A histidine sat on a strand at this site, in a run of alternating histidines close to a short helix and a tyrosine-bearing tail. It belonged to our target, S-adenosylmethionine decarboxylase proenzyme. Every structure and outcome you will meet here was computed from models of the complex, and none was measured.

The target sequence: MPDNIFHKHMIIRAEVSHPLKSEKDLKKWLRNLVKTIDMNIVGGPYAKYVTKEGNRGVTGVVMIETSHISIHIWDEEDPSLVQCDVYSCANYSTAEVLNQFRVMEPTKIEYMLLDREKELSCKKSHVHTHEPGVYYKV

The starting design, a 78-residue minibinder: MTVKELVKKSDEESLQLILDKFVKEMLGEPVNDVEDVEVLFALFLIDNGVSFSELGLTKKEFKEMYKDLYERIKKAKQ

This is the structural model for those sequences.
């Protein structure tokens, strides 16, 4: 039997140079993420731009079958902070979730991968940093 | 040529150059299973501004590619 994580929770912290800033774009991002990981929306997506100085940024959530995805963006600083939760009682691709961040041009991505089925256990944690413009040299 | 420029050429030789570069970069990283390769390849593409869809591969082709990359990385580290 392959080792499947049921009740899989990705906790993601990213620093990005091109944050999403509009409610429309964040809703589209959430719909794309749900589609990419082959899940079904049961509520939302919902998004709201927070206008309070010191906390400006778009926040969103989508309910998927028995689970949720949330994302919060603070766009006042460069790089901008992104906090994201992807929780599902069915397995999904970690790589596909991470790839959705490409459009925000991250300079740092940290994540933890939790298995929450029988007990809370951290299966992986990772920190990735990068500067844009990597060249393949011959 | 950059990875992004090679992706635009869209031929098999260019894809192999991209994969060769990826394998070389992974020699300095812990790689314990095929799932590690999948994640690290996604991060490699992100770093180079390339989406999975731009590579023009099916899900089956990606799955085979990840297995092959893992074996190549393992062998290169022996």
């Amino acid at each position: 039997m392959p080792d499947n994580i049921f009740h899989k929770h990705m906790i993601i912290r990213a620093e990005v140079s091109h944050p999403l800033k509009s409610e429309k774009d964040l809703k589209k991002w959430l719909r794309n993420l749900v589609k990419t990981i082959d899940m079904n929306i049961v509520g939302g997506p919902y998004a709201k731009y927070v206008t309070k100085e010191g906390n400006r940024g778009v926040t969103g959530v989508v309910m998927i079958e028995t689970s949720h995805i949330s994302i919060h963006i603070w766009d006042e600083e460069d790089p901008s902070l992104v906090q994201c939760d992807v929780y599902s009682c069915a397995n999904y691709s970690t790589a596909e979730v991470l790839n959705q961040f490409r459009v925000m041009e991250p300079t740092k991505i940290e994540y933890m991968l939790l298995d929450r089925e029988k007990e809370l256990s951290c299966k992986k944690s990772h920190v990735h940093t990068h500067e844009p413009g990597v060249y393949y040299k011959v | 040529m950059t990875v992004k420029e090679l992706v635009k050429k869209s031929d098999e030789e260019s894809l192999q150059l991209i994969l060769d570069k990826f394998v070389k970069e992974m020699l300095g990283e812990p790689v314990n299973d095929v799932e590690d390769v999948e994640v690290l390849f996604a991060l490699f593409l992100i770093d180079n501004g390339v989406s999975f869809s731009e590579l023009g591969l099916t899900k089956k082709e990606f799955k085979e590619m990840y297995k092959d990359l893992y074996e190549r990385i393992k062998k290169a580290k022996q």

That histidine was the target's H128. At the outset, the binder's third helix laid L43 and D47 against it, while V39, A42, I46 and the loop residue F52 lined the target's helix from T94 to R102. Every swap was made in the binder, on the best design so far, which I'll call the working design.

## Mutant 1

When introduced together, D20L, D36N and L43I were predicted to impair binding severely. The model could no longer place the binder reliably. On the third helix, D36 had formed a salt bridge with the target's K124, and L43 had rested on its L98 and H128; D20 had no regular partner. Losing a charge or branching the side chain close to the backbone might each have hurt, but we cannot separate them here.

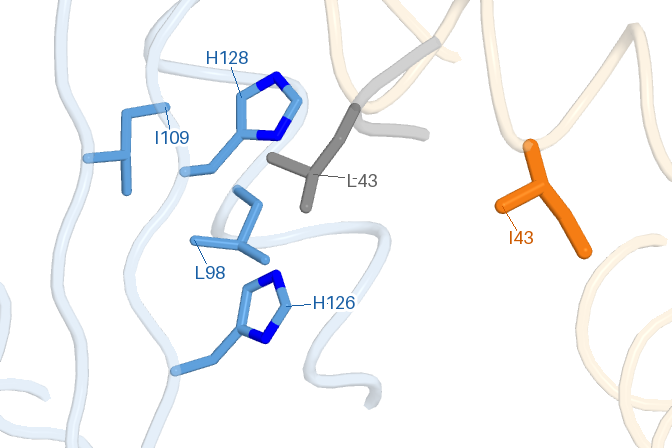
L43I overlaid on the earlier pose near target L98 and H128, with the old side chain gray, the new one orange and target residues blue. Only one of the repeated predictions is pictured each time, with dashes for its possible hydrogen bonds; only those that persist from model to model count as bonds in the text.

## Mutant 2

The T2E, D20S, E38R mutant was expected to bind far less avidly than the working design. No dependable complex emerged. The binder's T2 had leaned on the target's Y135, E38 had only grazed its A95, and D20 had been free. Such light contacts did little to explain so large a loss.

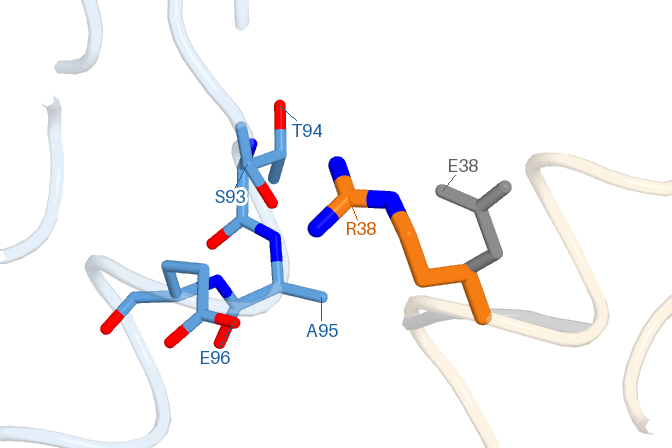
E38R overlaid on the earlier pose, beside target S93 to E96.

## Mutant 3

Predicted affinity after L6F, A42E and D47Q stood far below that of the working design. The binder shifted. Its new E42 hydrogen-bonded to the target's S93 and still touched A95, but Q47 gave up the aspartate's bonds to H128 and H130 and merely brushed N99 and R102. Position 6 stayed out of contact. Leaving the histidines was plausibly the larger cost.

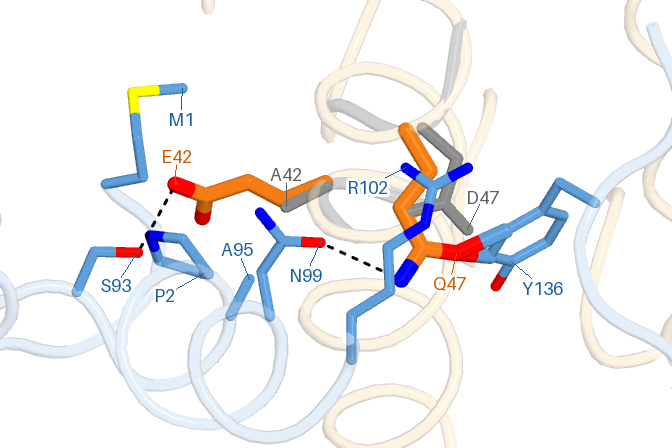
D47Q and A42E, with the old binder overlaid on the new pose, near target S93, A95, N99 and R102.

## Mutant 4

Following V39H and I46S, the binder was predicted to hold the target much less tightly. Its position became uncertain. V39 had sat against the target's T94 and Y111, and I46 had reached its L98, N99, R102 and P106. Both swaps put polar groups where hydrocarbon had been, which probably spoiled the helix's packing face.

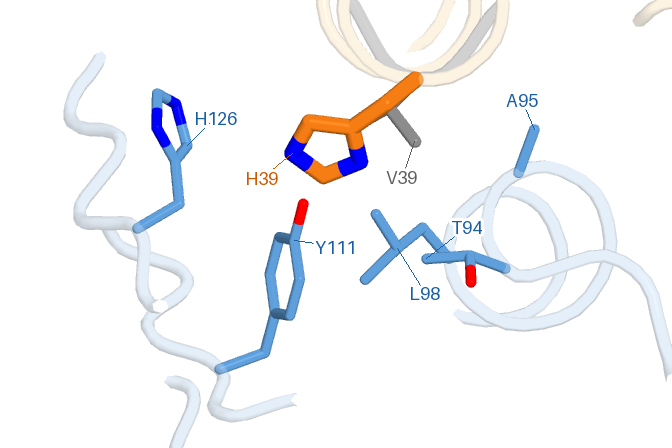
V39H overlaid on the earlier pose, among target T94, L98 and Y111.

## Mutant 5

When D33N and N48K were modeled, the complex was stabilized, and this became the working design. The binder's loop residue 33 lost its salt bridge to the target's K124, and K48, at the end of the third helix, only skimmed Y135. Elsewhere, binder S51, F52 and K59 gained hydrogen bonds to target R102, N99 and T36, respectively, while a few other contacts lapsed. Any benefit seemed indirect, but the salt bridge from position 33 was evidently dispensable.

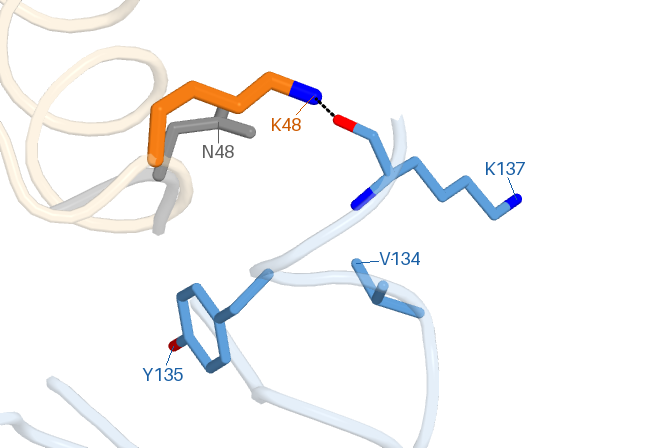
N48K beside target V134, Y135 and K137.

## Mutant 6

Introducing L43I, I46V and D47S greatly impaired predicted binding. I43 still met the target's L98 and H128, and V46 traded L98 for N99 while keeping R102 and P106. S47, however, lost the bond to H128, and the three newly gained hydrogen bonds disappeared. Serine may have been too short to reach the histidine, though it was not tested alone.

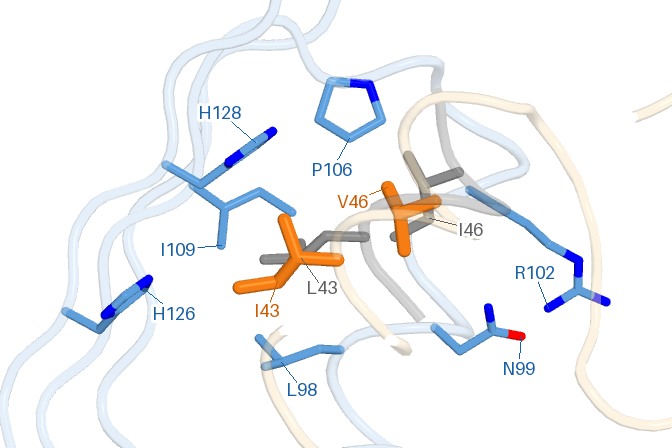
I46V and L43I, with target L98, N99, R102, P106 and H128.

## Mutant 7

The mutant carrying E38N, F52Q and K59H was expected to bind much more weakly than the working design. The model found no convincing arrangement. F52 had covered the target's A95, E96 and N99, and K59, on the fourth helix, had bonded to its T36 and D38; the binder's E38 had been marginal. Glutamine lacks the broad aromatic face that could lie across a helix, and histidine lacks lysine's reach, so either may have contributed.

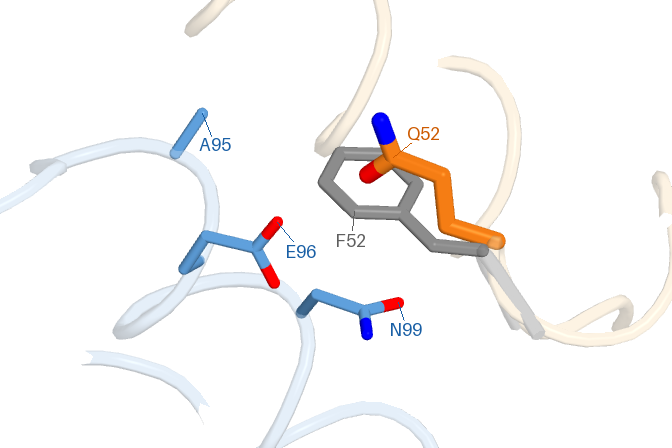
F52Q overlaid on the earlier pose, against target A95, E96 and N99.

## Mutant 8

After A42G and G49D, computed affinity stood well below the working design's, by a wide margin. The loop's new D49 made a salt bridge with the target's R102, but G42 hardly touched A95, where alanine had fitted, and the hydrogen bonds from binder S51, F52 and K59 went. Glycine tends to loosen a helix, and removing one from a loop can strain the turn. Whichever mattered, the new salt bridge did not compensate.

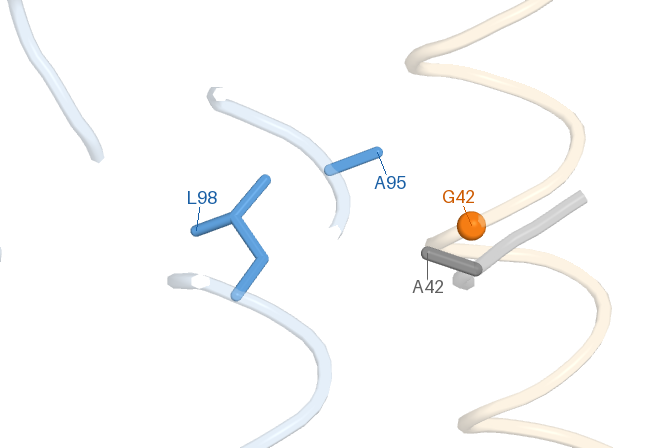
A42G near target A95 and L98.

## Mutant 9

Following E25R, I46V and K75E, the binder was predicted to grip the target more tightly, and all three swaps were carried forward. The pose moved, and R25 on the second helix formed a salt bridge with the target's E131, where glutamate would have faced a like charge. V46 lay against target N99, R102 and P106, while E75 stayed away from the interface. Binder V50 gained a backbone bond to N99 as the bonds from S51, F52 and K59 lapsed.

Recall that mutant 6 also carried I46V. Valine was tolerated here, which pointed to L43I or D47S as the likelier trouble there.

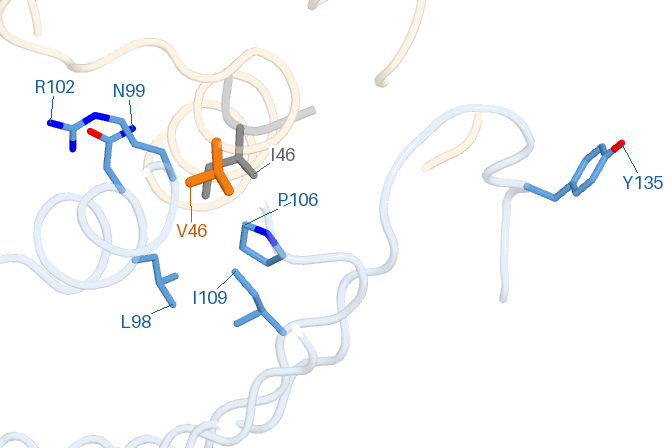
I46V among target L98, N99, R102 and P106.

## Mutant 10

When V46A, D47A and F52L were modeled, the complex was strongly destabilized. The binder settled in a different pose altogether. A46 kept only glancing contacts, L52 had no lasting partner, and A47 left the target's H128 and H130 for T36. Shrinking three interface side chains at once presumably left too little to fix the orientation.

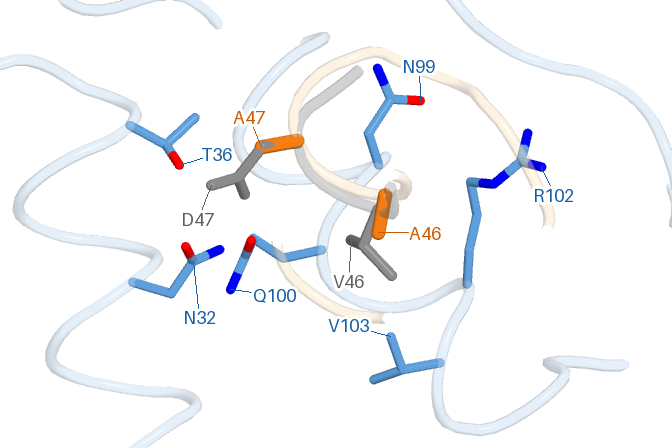
D47A and V46A, with the old binder overlaid on the new pose, near target T36, N99, R102 and V103.

## Mutant 11

Once introduced, E29Y and L43N sharply impaired modeled binding. No trustworthy pose remained. E29, in a binder loop, had not engaged the target, whereas L43 had nestled against its L98 and H128. Asparagine is close to leucine in size but needs hydrogen-bond partners, so burying it beside L98 was the more likely problem.

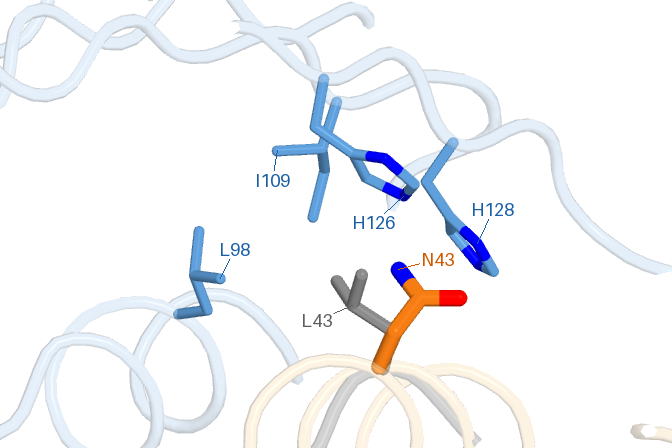
L43N overlaid on the earlier pose, facing target L98, I109, H126 and H128.

## Mutant 12

The L40R, A42E, D47K mutant was expected to bind far less avidly than the working design. Its placement was unresolved. L40 had just touched the target's H126, A42 had fitted against A95, and D47 had bonded to H128 and H130. Three long, charged side chains probably crowded this face, and lysine could not accept hydrogen bonds as aspartate could.

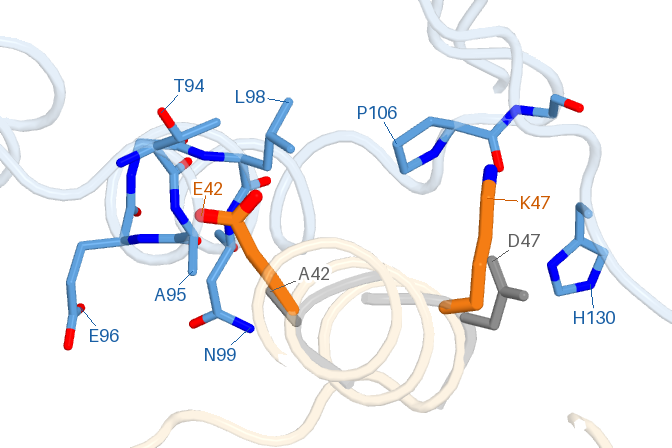
A42E and D47K overlaid on the earlier pose, with target A95, L98, P106 and H130.

## Mutant 13

Predicted affinity after R25K, E35D and V50T stood below the working design's. K25 kept the salt bridge to the target's E131 but lost arginine's packing there. D35, on the third helix, picked up the target's P2 and D3, and T50 preserved the backbone bond to N99. The lost packing may have mattered, but the contacts offered no clear explanation.

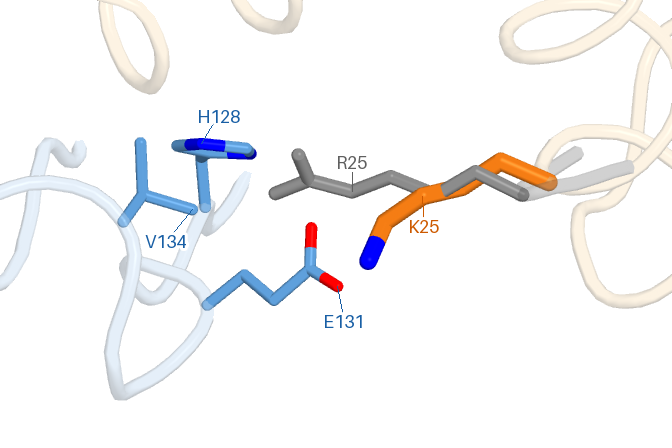
R25K near target H128, E131 and V134.

## Mutant 14

Following V39A, L43N and D47Y, the binder was predicted to attach far less tightly. The model could not settle on a complex. These positions ran along one face of the third helix and had met the target's T94, Y111, L98, H128 and H130. A smaller side chain, a polar one and a bulky ring probably disrupted that whole stripe.

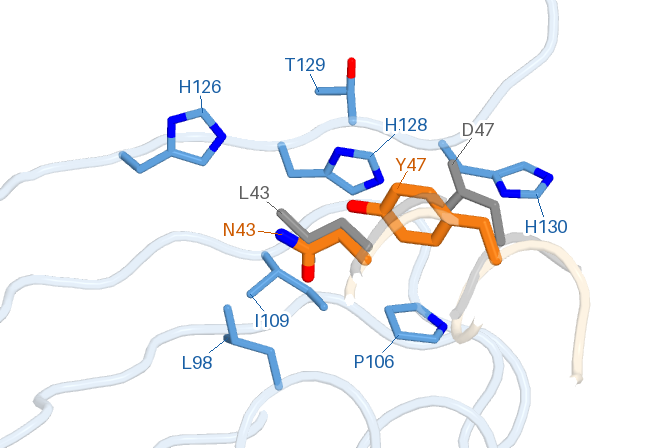
D47Y and L43N overlaid on the earlier pose, near target L98, H128 and H130.

## Mutant 15

With G28E, L43S and D47H modeled, the complex was heavily destabilized. The binder slid: S43 kept the target's H128 but lost L98, and H47 left the histidines for Y136. E28, on the second helix, only grazed Y135. Binder E35 gained a salt bridge to target K124, while R25 lost its own. Once again, the loss coincided with replacing L43 and D47.

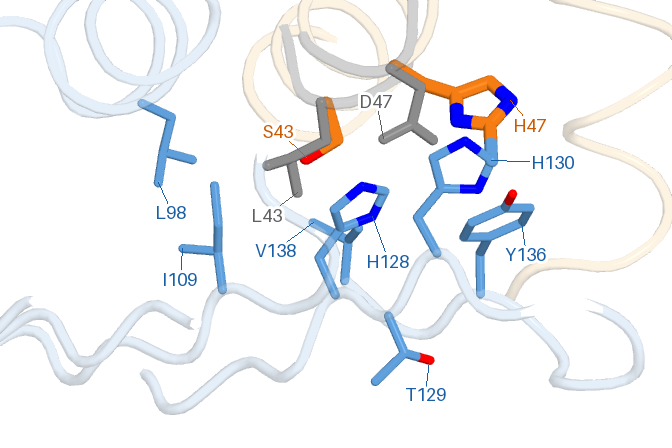
D47H and L43S, with target L98, H128, H130 and Y136.

## Mutant 16

When introduced, L17K, K21E and K48N improved predicted binding, and the mutant became the working design. None of these positions had held a steady contact just beforehand. Now the pose shifted, E21 on the second helix lay against the target's V138, and K17 brushed it. N48, the original residue restored, packed against Y136 and hydrogen-bonded to its backbone.

The binder's M1 and V3 also paired their backbones with target V138 and Y136. Engaging this tail apparently outweighed losing the salt bridge between binder R25 and target E131, though no single swap could take the credit.

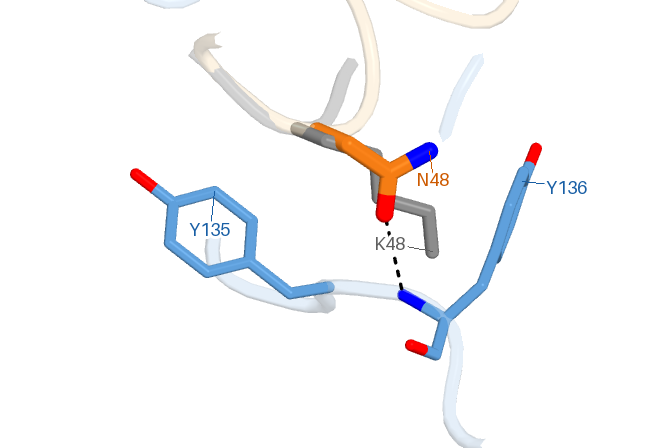
K48N beside target Y135 and Y136.

## What the target wanted

That last mutant was the best overall, with a confidently modeled interface and predicted binding far better than the start's. It carried L17K, K21E, E25R, D33N, I46V and K75E.

The final design: MTVKELVKKSDEESLQKILDEFVKRMLGEPVNNVEDVEVLFALFLVDNGVSFSELGLTKKEFKEMYKDLYERIKEAKQ

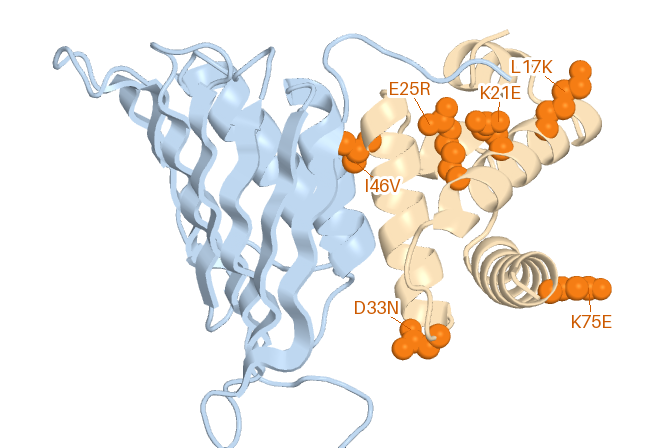
The whole final complex, with the target pale blue, the binder pale orange and side chains that differ from the start as orange spheres.

So what did the predictions favor? At the center, they favored the binder's L43 against target L98 and H128, and D47 bonding to the histidines. Every mutant that replaced either fared far worse, although always with other swaps present. Along the target's helix, they favored compact nonpolar residues at binder positions 39, 42 and 46, with valine sufficient at 46, and an aromatic F52. D36 kept its salt bridge to target K124.

At the target's tail, they favored a short amide at binder position 48, with R25 and F44 around Y136, E21 beside V138, and an N-terminus free to pair backbones. The changes to avoid were polar or charged replacements on the nonpolar stripe, trimming it to glycine or shortening its valines to alanine, and exchanging the aspartate at 47. New contacts at the edges never made up for such changes.